The starting design was a 65-residue helical minibinder, modelled with its second helix lying across the strands of a TfoX N-terminal domain-containing protein from Bacteroidota.

Target sequence: MSYNEKLANRVREIIALTHDRVEEKKMFGGLCFMVNDKMCVGIEIERMMVRLDPAVYDAALEKDGCTPMDFTGKVMKGYVFVDAAVLNTNKKLDYWVQLALDFNKRAKPSKKKK

Starting design: LKLAIRYMRELKELDVTKASRKTQFAYSMFELMLGESEEYDEKELEGFGKAVLDTVREEVRRANQ

Predicted starting complex, target first:
Amino acid sequence: MSYNEKLANRVREIIALTHDRVEEKKMFGGLCFMVNDKMCVGIEIERMMVRLDPAVYDAALEKDGCTPMDFTGKVMKGYVFVDAAVLNTNKKLDYWVQLALDFNKRAKPSKKKK
Amino acid sequence: LKLAIRYMRELKELDVTKASRKTQFAYSMFELMLGESEEYDEKELEGFGKAVLDTVREEVRRANQ
């Protein structure tokens, strides 16, 4: 098992309430929810990746269980990991998923192959 | 952008499943970011890809010890 299936189910239900253009990509190390052809939320075994508006990024990092996406000293600004342990209520989970969806609405869609 | 694509080609020659799950996820993120390359600064994407490549190489090497 390469990702937290229960967490993925919870996230899927939240996204489905407001969006119908959703693709789930199974990948090494996890699952990624693609909303409007853009990365939105990723699911690992113990963490959830959240793609945020840069404007709220610093405030998000102040929350419990939230850390930057730092891979060997390379920080991808706008991406955070949230520990699954702090997502134990639907209210906490909804908070993070709504932040990702808010950014997704404002992000430019990925261009498809011409 | 050509450099980032080259890093992905080099990554495809490695057995990423021998790396840690966190590194595997970073690999998959890099692949997805390449599909959205216009959303990222070219140097930022190249730097992330290099970090993924170097880390997969190291972790595969350690797994084979």
């Amino acid at each position: 098992m390469s990702y937290n299936e229960k967490l993925a189910n919870r996230v899927r239900e939240i996204i489905a309430l407001t969006h119908d253009r959703v693709e789930e990509k199974k990948m090494f190390g996890g699952l990624c929810f693609m909303v409007n052809d853009k990365m939105c939320v990723g699911i690992e075994i113990e963490r959830m990746m959240v793609r945020l508006d840069p404007a709220v990024y610093d405030a998000a990092l102040e929350k419990d269980g939230c850390t930057p996406m730092d891979f060997t000293g390379k920080v991808m600004k706008g991406y955070v990991f949230v520990d699954a342990a702090v997502l134990n209520t639907n209210k906490k989970l909804d908070y993070w998923v709504q932040l990702a969806l808010d950014f997704n609405k404002r992000a430019k869609p990925s261009k498809k192959k011409k | 952008l050509k450099l980032a694509i080259r890093y992905m080609r080099e990554l495809k020659e490695l057995d990423v499943t021998k790396a840690s799950r966190k590194t595997q996820f970073a690999y998959s993120m890099f692949e997805l970011m390449l599909g959205e390359s216009e959303e990222y600064d070219e140097k930022e994407l190249e730097g992330f890809g290099k970090a993924v490549l170097d880390t997969v190489r190291e972790e595969v090497r350690r797994a084979n010890q």

From that helix, Phe25, Met29 and Leu32 covered a methionine-rich surface including target Met27, Met39 and Met49. Thr17, Gln24 and Tyr27 gathered around target Phe28, while the third helix met target Phe71 and Met76. In the loop between these helices, Glu36 paired with target Arg51. All structures and binding effects here were predicted by computer, not measured in a laboratory.

## Mutant 1

Gln24 to Tyr, Glu39 to Gln and Thr55 to Ile reduced predicted binding relative to the start. The original residues had touched target Phe28, Lys38 and the Phe71 loop, respectively. Neutral glutamine cannot keep the salt bridge to target Lys38, but the mutant could not be placed reliably, leaving the cause uncertain.

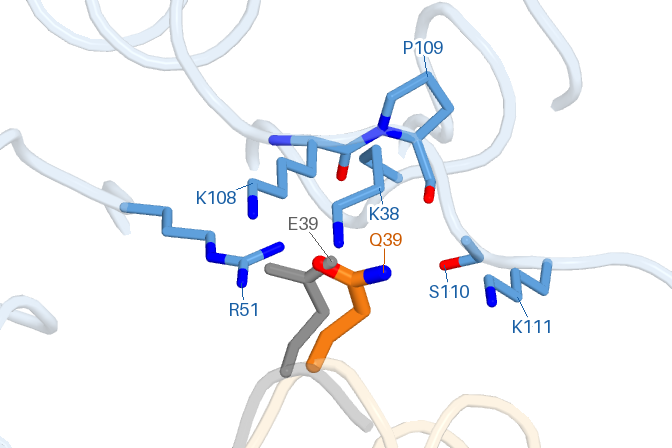
Glu39 to Gln near target Lys38 and Arg51, overlaid on the earlier pose, with the old side chain gray, the new orange and target residues blue. The close-ups each come from a single predicted structure, whose polar contacts are dashed; the description keeps to bonds found in a majority of the models.

## Mutant 2

Thr17 to Arg, Lys22 to Arg and Phe48 to Tyr improved predicted binding, making this the running best. Both arginines kept their predecessors' contacts. On the third helix, Tyr48 exchanged target Met69 for Phe71 and Lys74, and binder Glu44 gained a hydrogen bond to the target Lys77 backbone. A better fit along that loop may explain the gain.

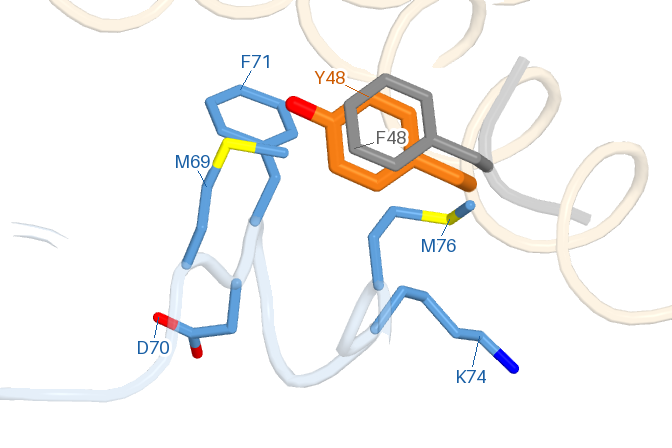
Phe48 to Tyr among target Met69, Phe71, Lys74 and Met76.

## Mutant 3

With Tyr27 to His and Glu36 to Pro, predicted binding was essentially unchanged, and neither edit was kept. His27 still lay against target Phe28. Proline gave up the links to target Arg51 and Met39 but hydrogen-bonded through its backbone to target Ser110. Binder Glu38 took over the bond to target Met39, perhaps compensating.

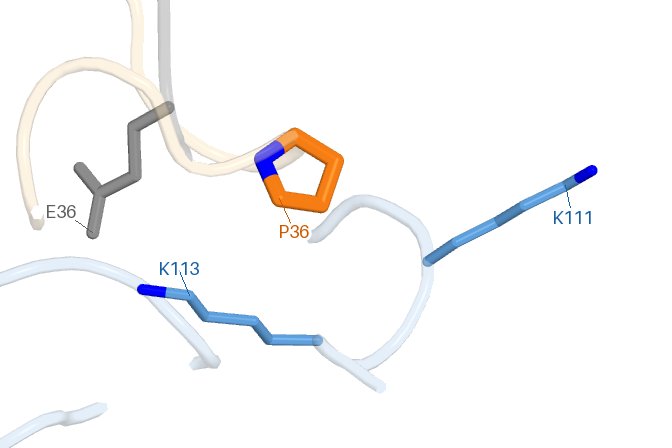
Glu36 to Pro near target Lys111 and Lys113, with the old binder overlaid on the new pose.

## Mutant 4

The mutant combining Glu31 to Ala, Glu39 to Asn and Glu44 to Asp was expected to be a stronger binder and became the running best. The contacts do not explain why. Position 31 had no stable partner, Asn39 lost the salt bridge that glutamate had by then formed with target Arg51, and Asp44 kept target Met76 but lost its hydrogen bond.

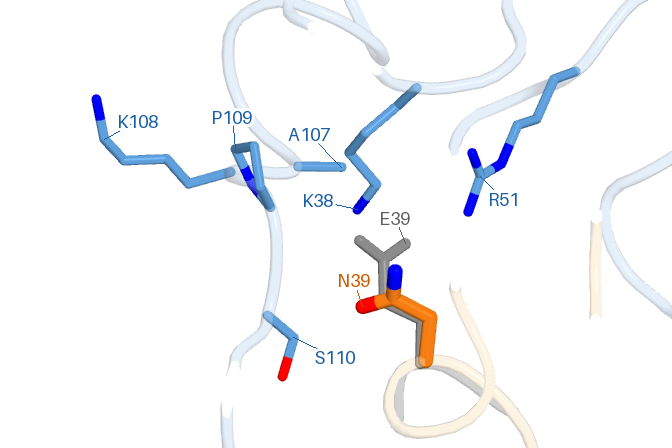
Glu39 to Asn near target Arg51 and Lys108.

## Mutant 5

Predicted binding was greatly reduced by Gln24 to Ile and Met33 to Val, both in the second helix. Ile24 retained target Phe28, but Val33 touched target Tyr79 instead of Met39 and Met76. A short, branched side chain probably could not span that patch as methionine had.

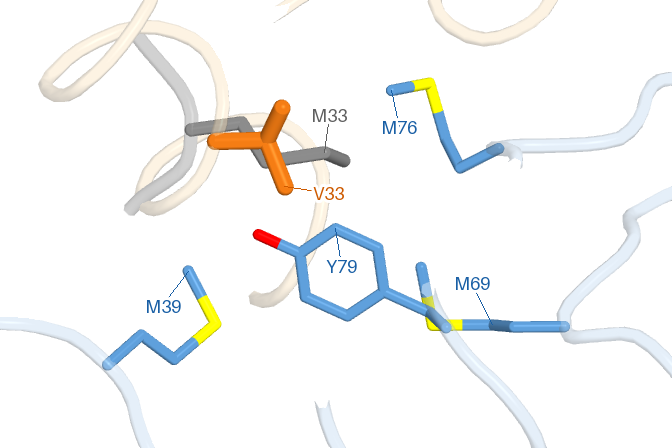
Met33 to Val among target Met39, Met76 and Tyr79.

## Mutant 6

Tyr40 to Trp, Tyr48 to Asn and Thr55 to Phe sharply reduced predicted binding. Loop residue 40 lost target Met76 and Tyr79, while Asn48 traded aromatic packing for a hydrogen bond to the target Val75 backbone. Phe55 added target Thr72, but the pose shifted, plausibly because two hydrophobic supports had gone.

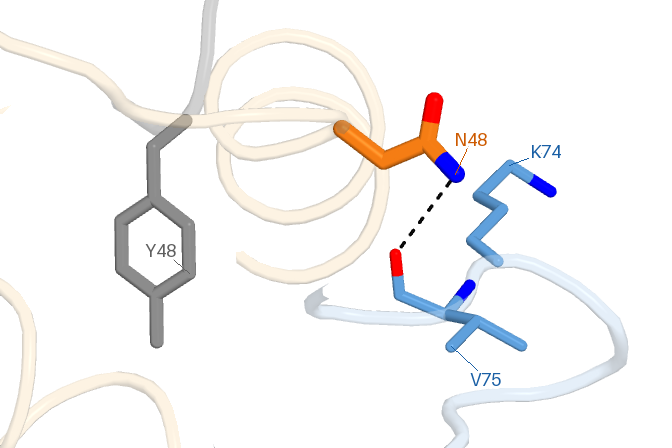
Tyr48 to Asn near target Lys74 and Val75, with the old binder overlaid on the new pose.

## Mutant 7

A weaker binder was expected from Thr23 to Ser and Tyr48 to Phe. Ser23 still met target Phe71, and Phe48 kept the ring's partners while adding target Met69. Binder Glu38 lost target Lys111, but these modest differences offer no clear explanation.

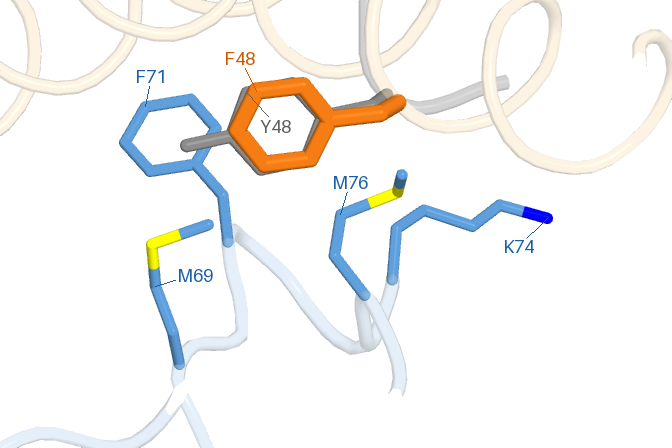
Tyr48 to Phe beside target Met69, Phe71 and Met76.

## Mutant 8

Tyr40 to Glu and Tyr48 to Glu left predicted binding much reduced. Glu40 no longer held target Met76 or Tyr79, and Glu48 only grazed target Phe71 and Met76. Carboxylates are costly to remove from water, so they probably suited this largely nonpolar surface poorly.

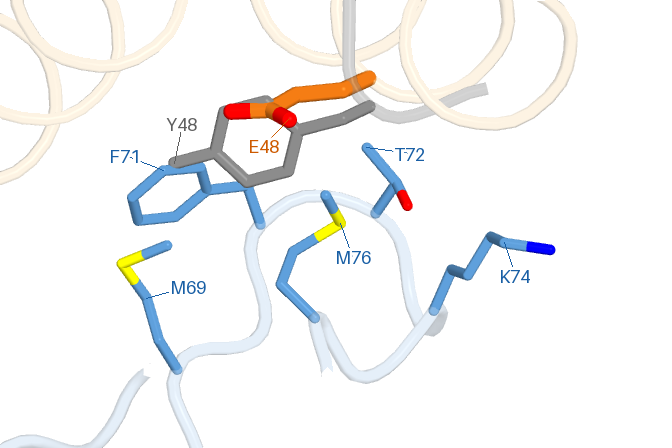
Tyr48 to Glu near target Phe71 and Met76.

## Mutant 9

Pairing Tyr48 to Phe with Thr55 to Lys left predicted binding about the same, so the running best stood. Phe48 added target Met69 and Lys74, Lys55 added target Thr72, and binder Asp44 formed a salt bridge with target Lys74. Extra contacts alone did not bring a predicted gain.

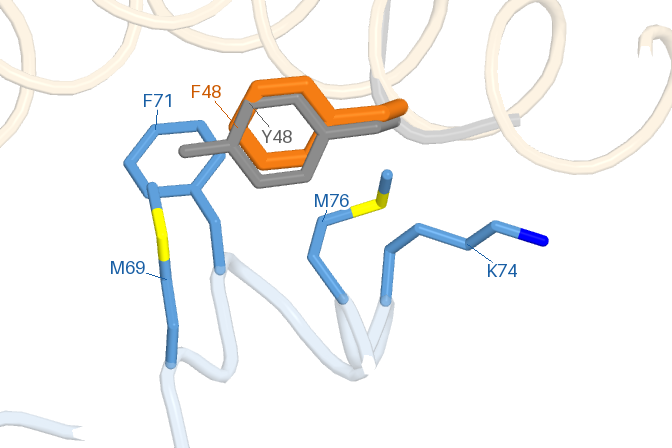
Tyr48 to Phe among target Met69, Phe71, Lys74 and Met76.

## Mutant 10

Arg22 to Met, Ser28 to Glu and Met29 to Tyr were expected to give a far weaker binder. The first two removed a salt bridge to target Glu46 and a hydrogen bond to the target Phe28 backbone. Tyr29 reached target Glu44 and Phe81, while binder Phe25 lost target Gly30, Met49 and Phe81, suggesting that the new ring crowded its neighbour.

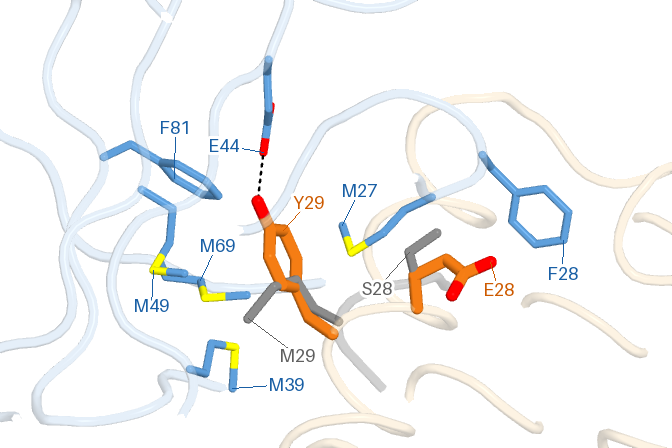
Met29 to Tyr and Ser28 to Glu near target Met27, Phe28, Glu44 and Phe81.

## Mutant 11

Thr23 to Lys, Gln24 to Ser and Glu36 to Asp greatly reduced predicted binding. Positions 23 and 24 kept their aromatic partners, but Asp36 lost target Lys38, Met39 and Arg51. Although equally charged, aspartate is one carbon shorter and may have lacked the reach. Unlike in the proline mutant, binder Glu38 did not take over.

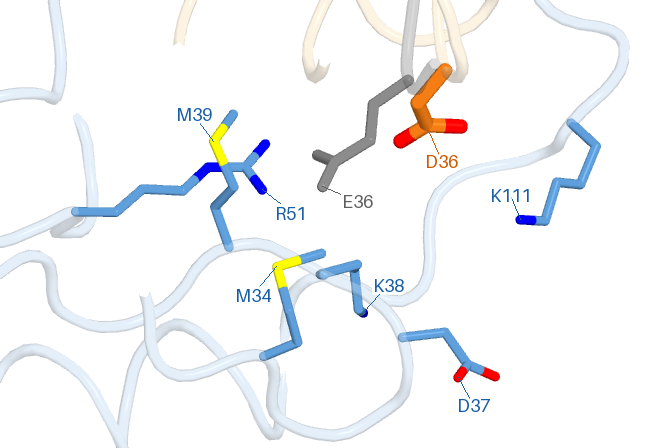
Glu36 to Asp near target Lys38, Met39 and Arg51.

## Mutant 12

Predicted binding improved with Val16 to Ile and Tyr40 to Val, and both loop edits were carried forward. Ile16 stayed on target Phe28. Val40 kept target Met76 and Tyr79 without tyrosine's hydrogen bond, and binder Met33 and Tyr48 both gained target Met69. Nonpolar packing at position 40 apparently mattered more than the hydroxyl.

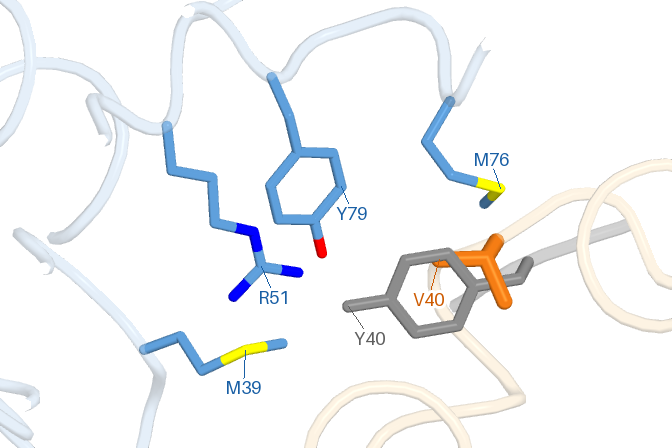
Tyr40 to Val beside target Met76 and Tyr79.

## Mutant 13

Arg17 to His, Tyr27 to His and Met29 to Val reduced predicted binding. Both histidines remained against target Phe28. Val29 kept target Met49 but lost Met69 and Tyr79, and binder Val40 slipped off target Met76. Thinner packing may have contributed, though the histidines cannot be ruled out.

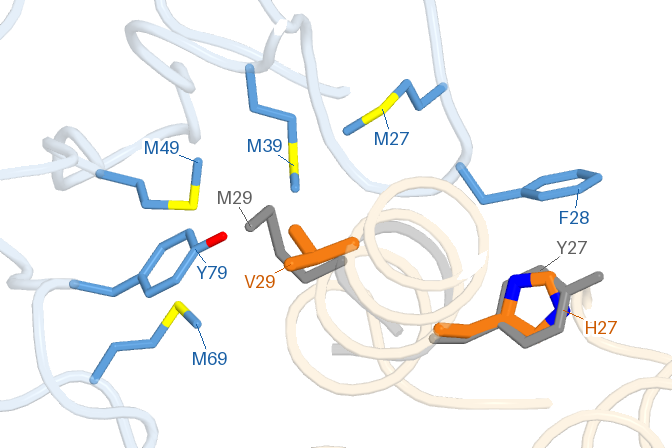
Met29 to Val and Tyr27 to His near target Phe28, Met49 and Met69.

## Mutant 14

A much weaker binder was expected from Ile16 to Tyr, Met29 to Arg and Leu32 to Phe. Tyr16 left target Phe28, and Phe32 kept target Cys32 but lost the surrounding methionines. Arg29 paired with target Glu44, yet brought positive charge onto a hydrophobic patch near target Arg47, probably at a cost.

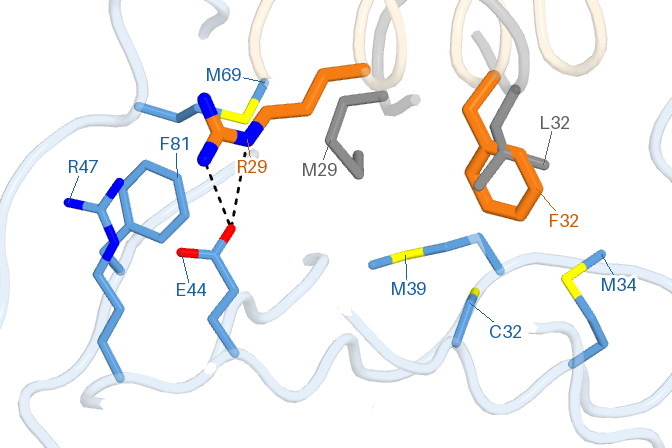
Met29 to Arg and Leu32 to Phe near target Cys32, Glu44 and Arg47.

## Mutant 15

Met29 to Thr and Gly35 to Pro improved predicted binding and entered the running best. Thr29 only brushed the target methionines. Where glycine had no lasting contact, Pro35 made a backbone hydrogen bond with target Lys111 and rested against Lys112, while binder Asn39 gained target Ala107 and Lys108. Proline may have stiffened the loop in a shape suited to the target's C-terminal tail.

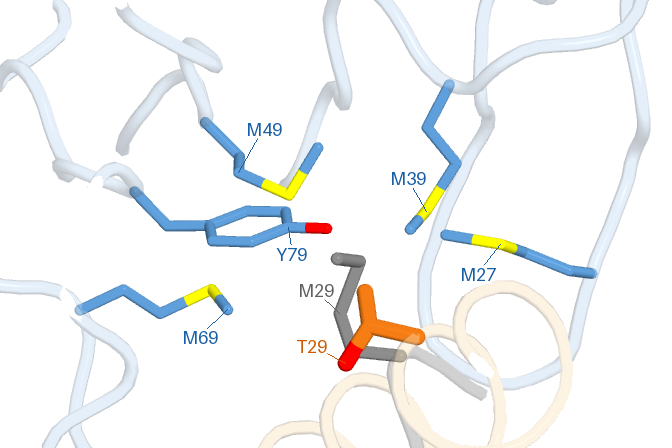
Met29 to Thr near target Met27, Met39, Met49 and Met69.

## Mutant 16

With Ile16 to Phe, Thr29 to Phe and Gly47 to Glu, predicted binding was sharply reduced. Contacts at positions 16 and 47 were preserved. Phe29 settled on target Met49 and Met69 while binder Phe25 lost target Met49, again suggesting competition between neighbouring rings.

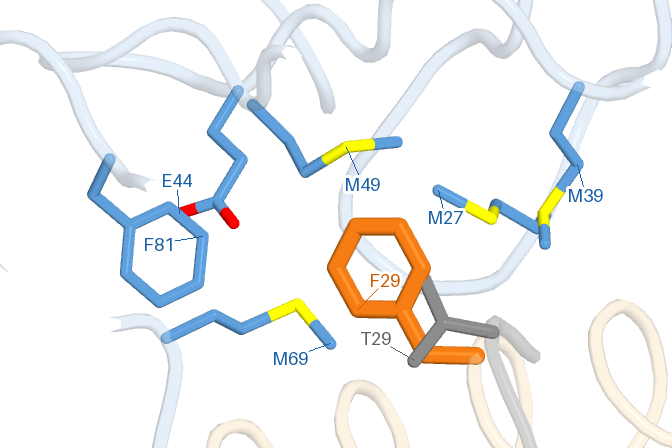
Thr29 to Phe near target Met49, Met69 and Phe81.

## Mutant 17

Ile16 to Val and Tyr48 to Phe were expected to make a far weaker binder. Val16 still touched target Phe28, and Phe48 retained target Met69, Phe71 and Met76. The contacts do not account for so large a loss from removing a methyl and a hydroxyl.

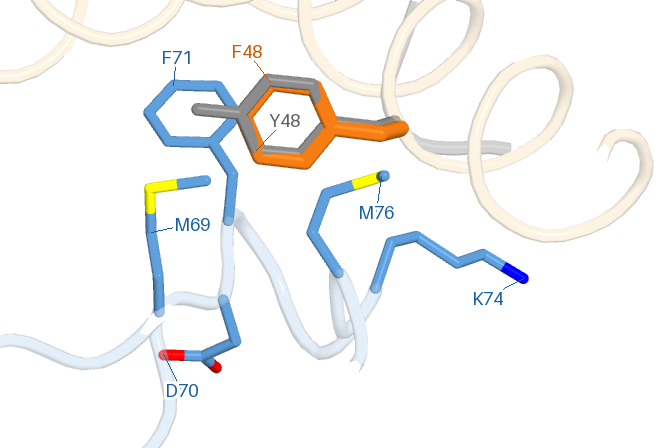
Tyr48 to Phe alongside target Met69, Phe71 and Met76.

## The final design and the target's preferences

The best design was mutant 15, expected to be a far stronger binder than the start. It carried Val16 to Ile, Thr17 to Arg, Lys22 to Arg, Met29 to Thr, Glu31 to Ala, Gly35 to Pro, Glu39 to Asn, Tyr40 to Val, Glu44 to Asp and Phe48 to Tyr.

Final design: LKLAIRYMRELKELDIRKASRRTQFAYSTFALMLPESENVDEKDLEGYGKAVLDTVREEVRRANQ

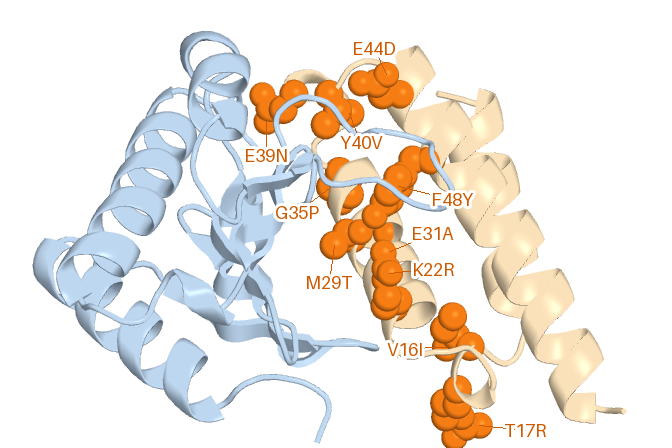
The final complex, with the target pale blue, the binder pale orange and side chains that differ from the start as orange spheres.

Because edits always came in groups, preferences at single positions remain inferences. The predictions favored a hydrophobic second-helix face, with Phe25, Leu32 and a long, flexible Met33 covering the target's methionines. Ile16, Arg17, Gln24 and Tyr27 surrounded target Phe28, and a small, polar Ser28 hydrogen-bonded to its backbone.

In the following loop, they favored Pro35 and Asn39 against the target's tail, a glutamate at 36 long enough to reach target Arg51, and a compact nonpolar residue at 40. Position 48 did best with an aromatic ring against target Phe71 and Met76, preferably tyrosine, although phenylalanine held level alongside Lys55.

The predictions argued against aromatic or positively charged residues at 29, a bulky ring at 32, valine at 33, aspartate at 36, and acidic side chains at 40 and 48. Small size alone was no guarantee at 29, where threonine accompanied a predicted gain and valine a loss.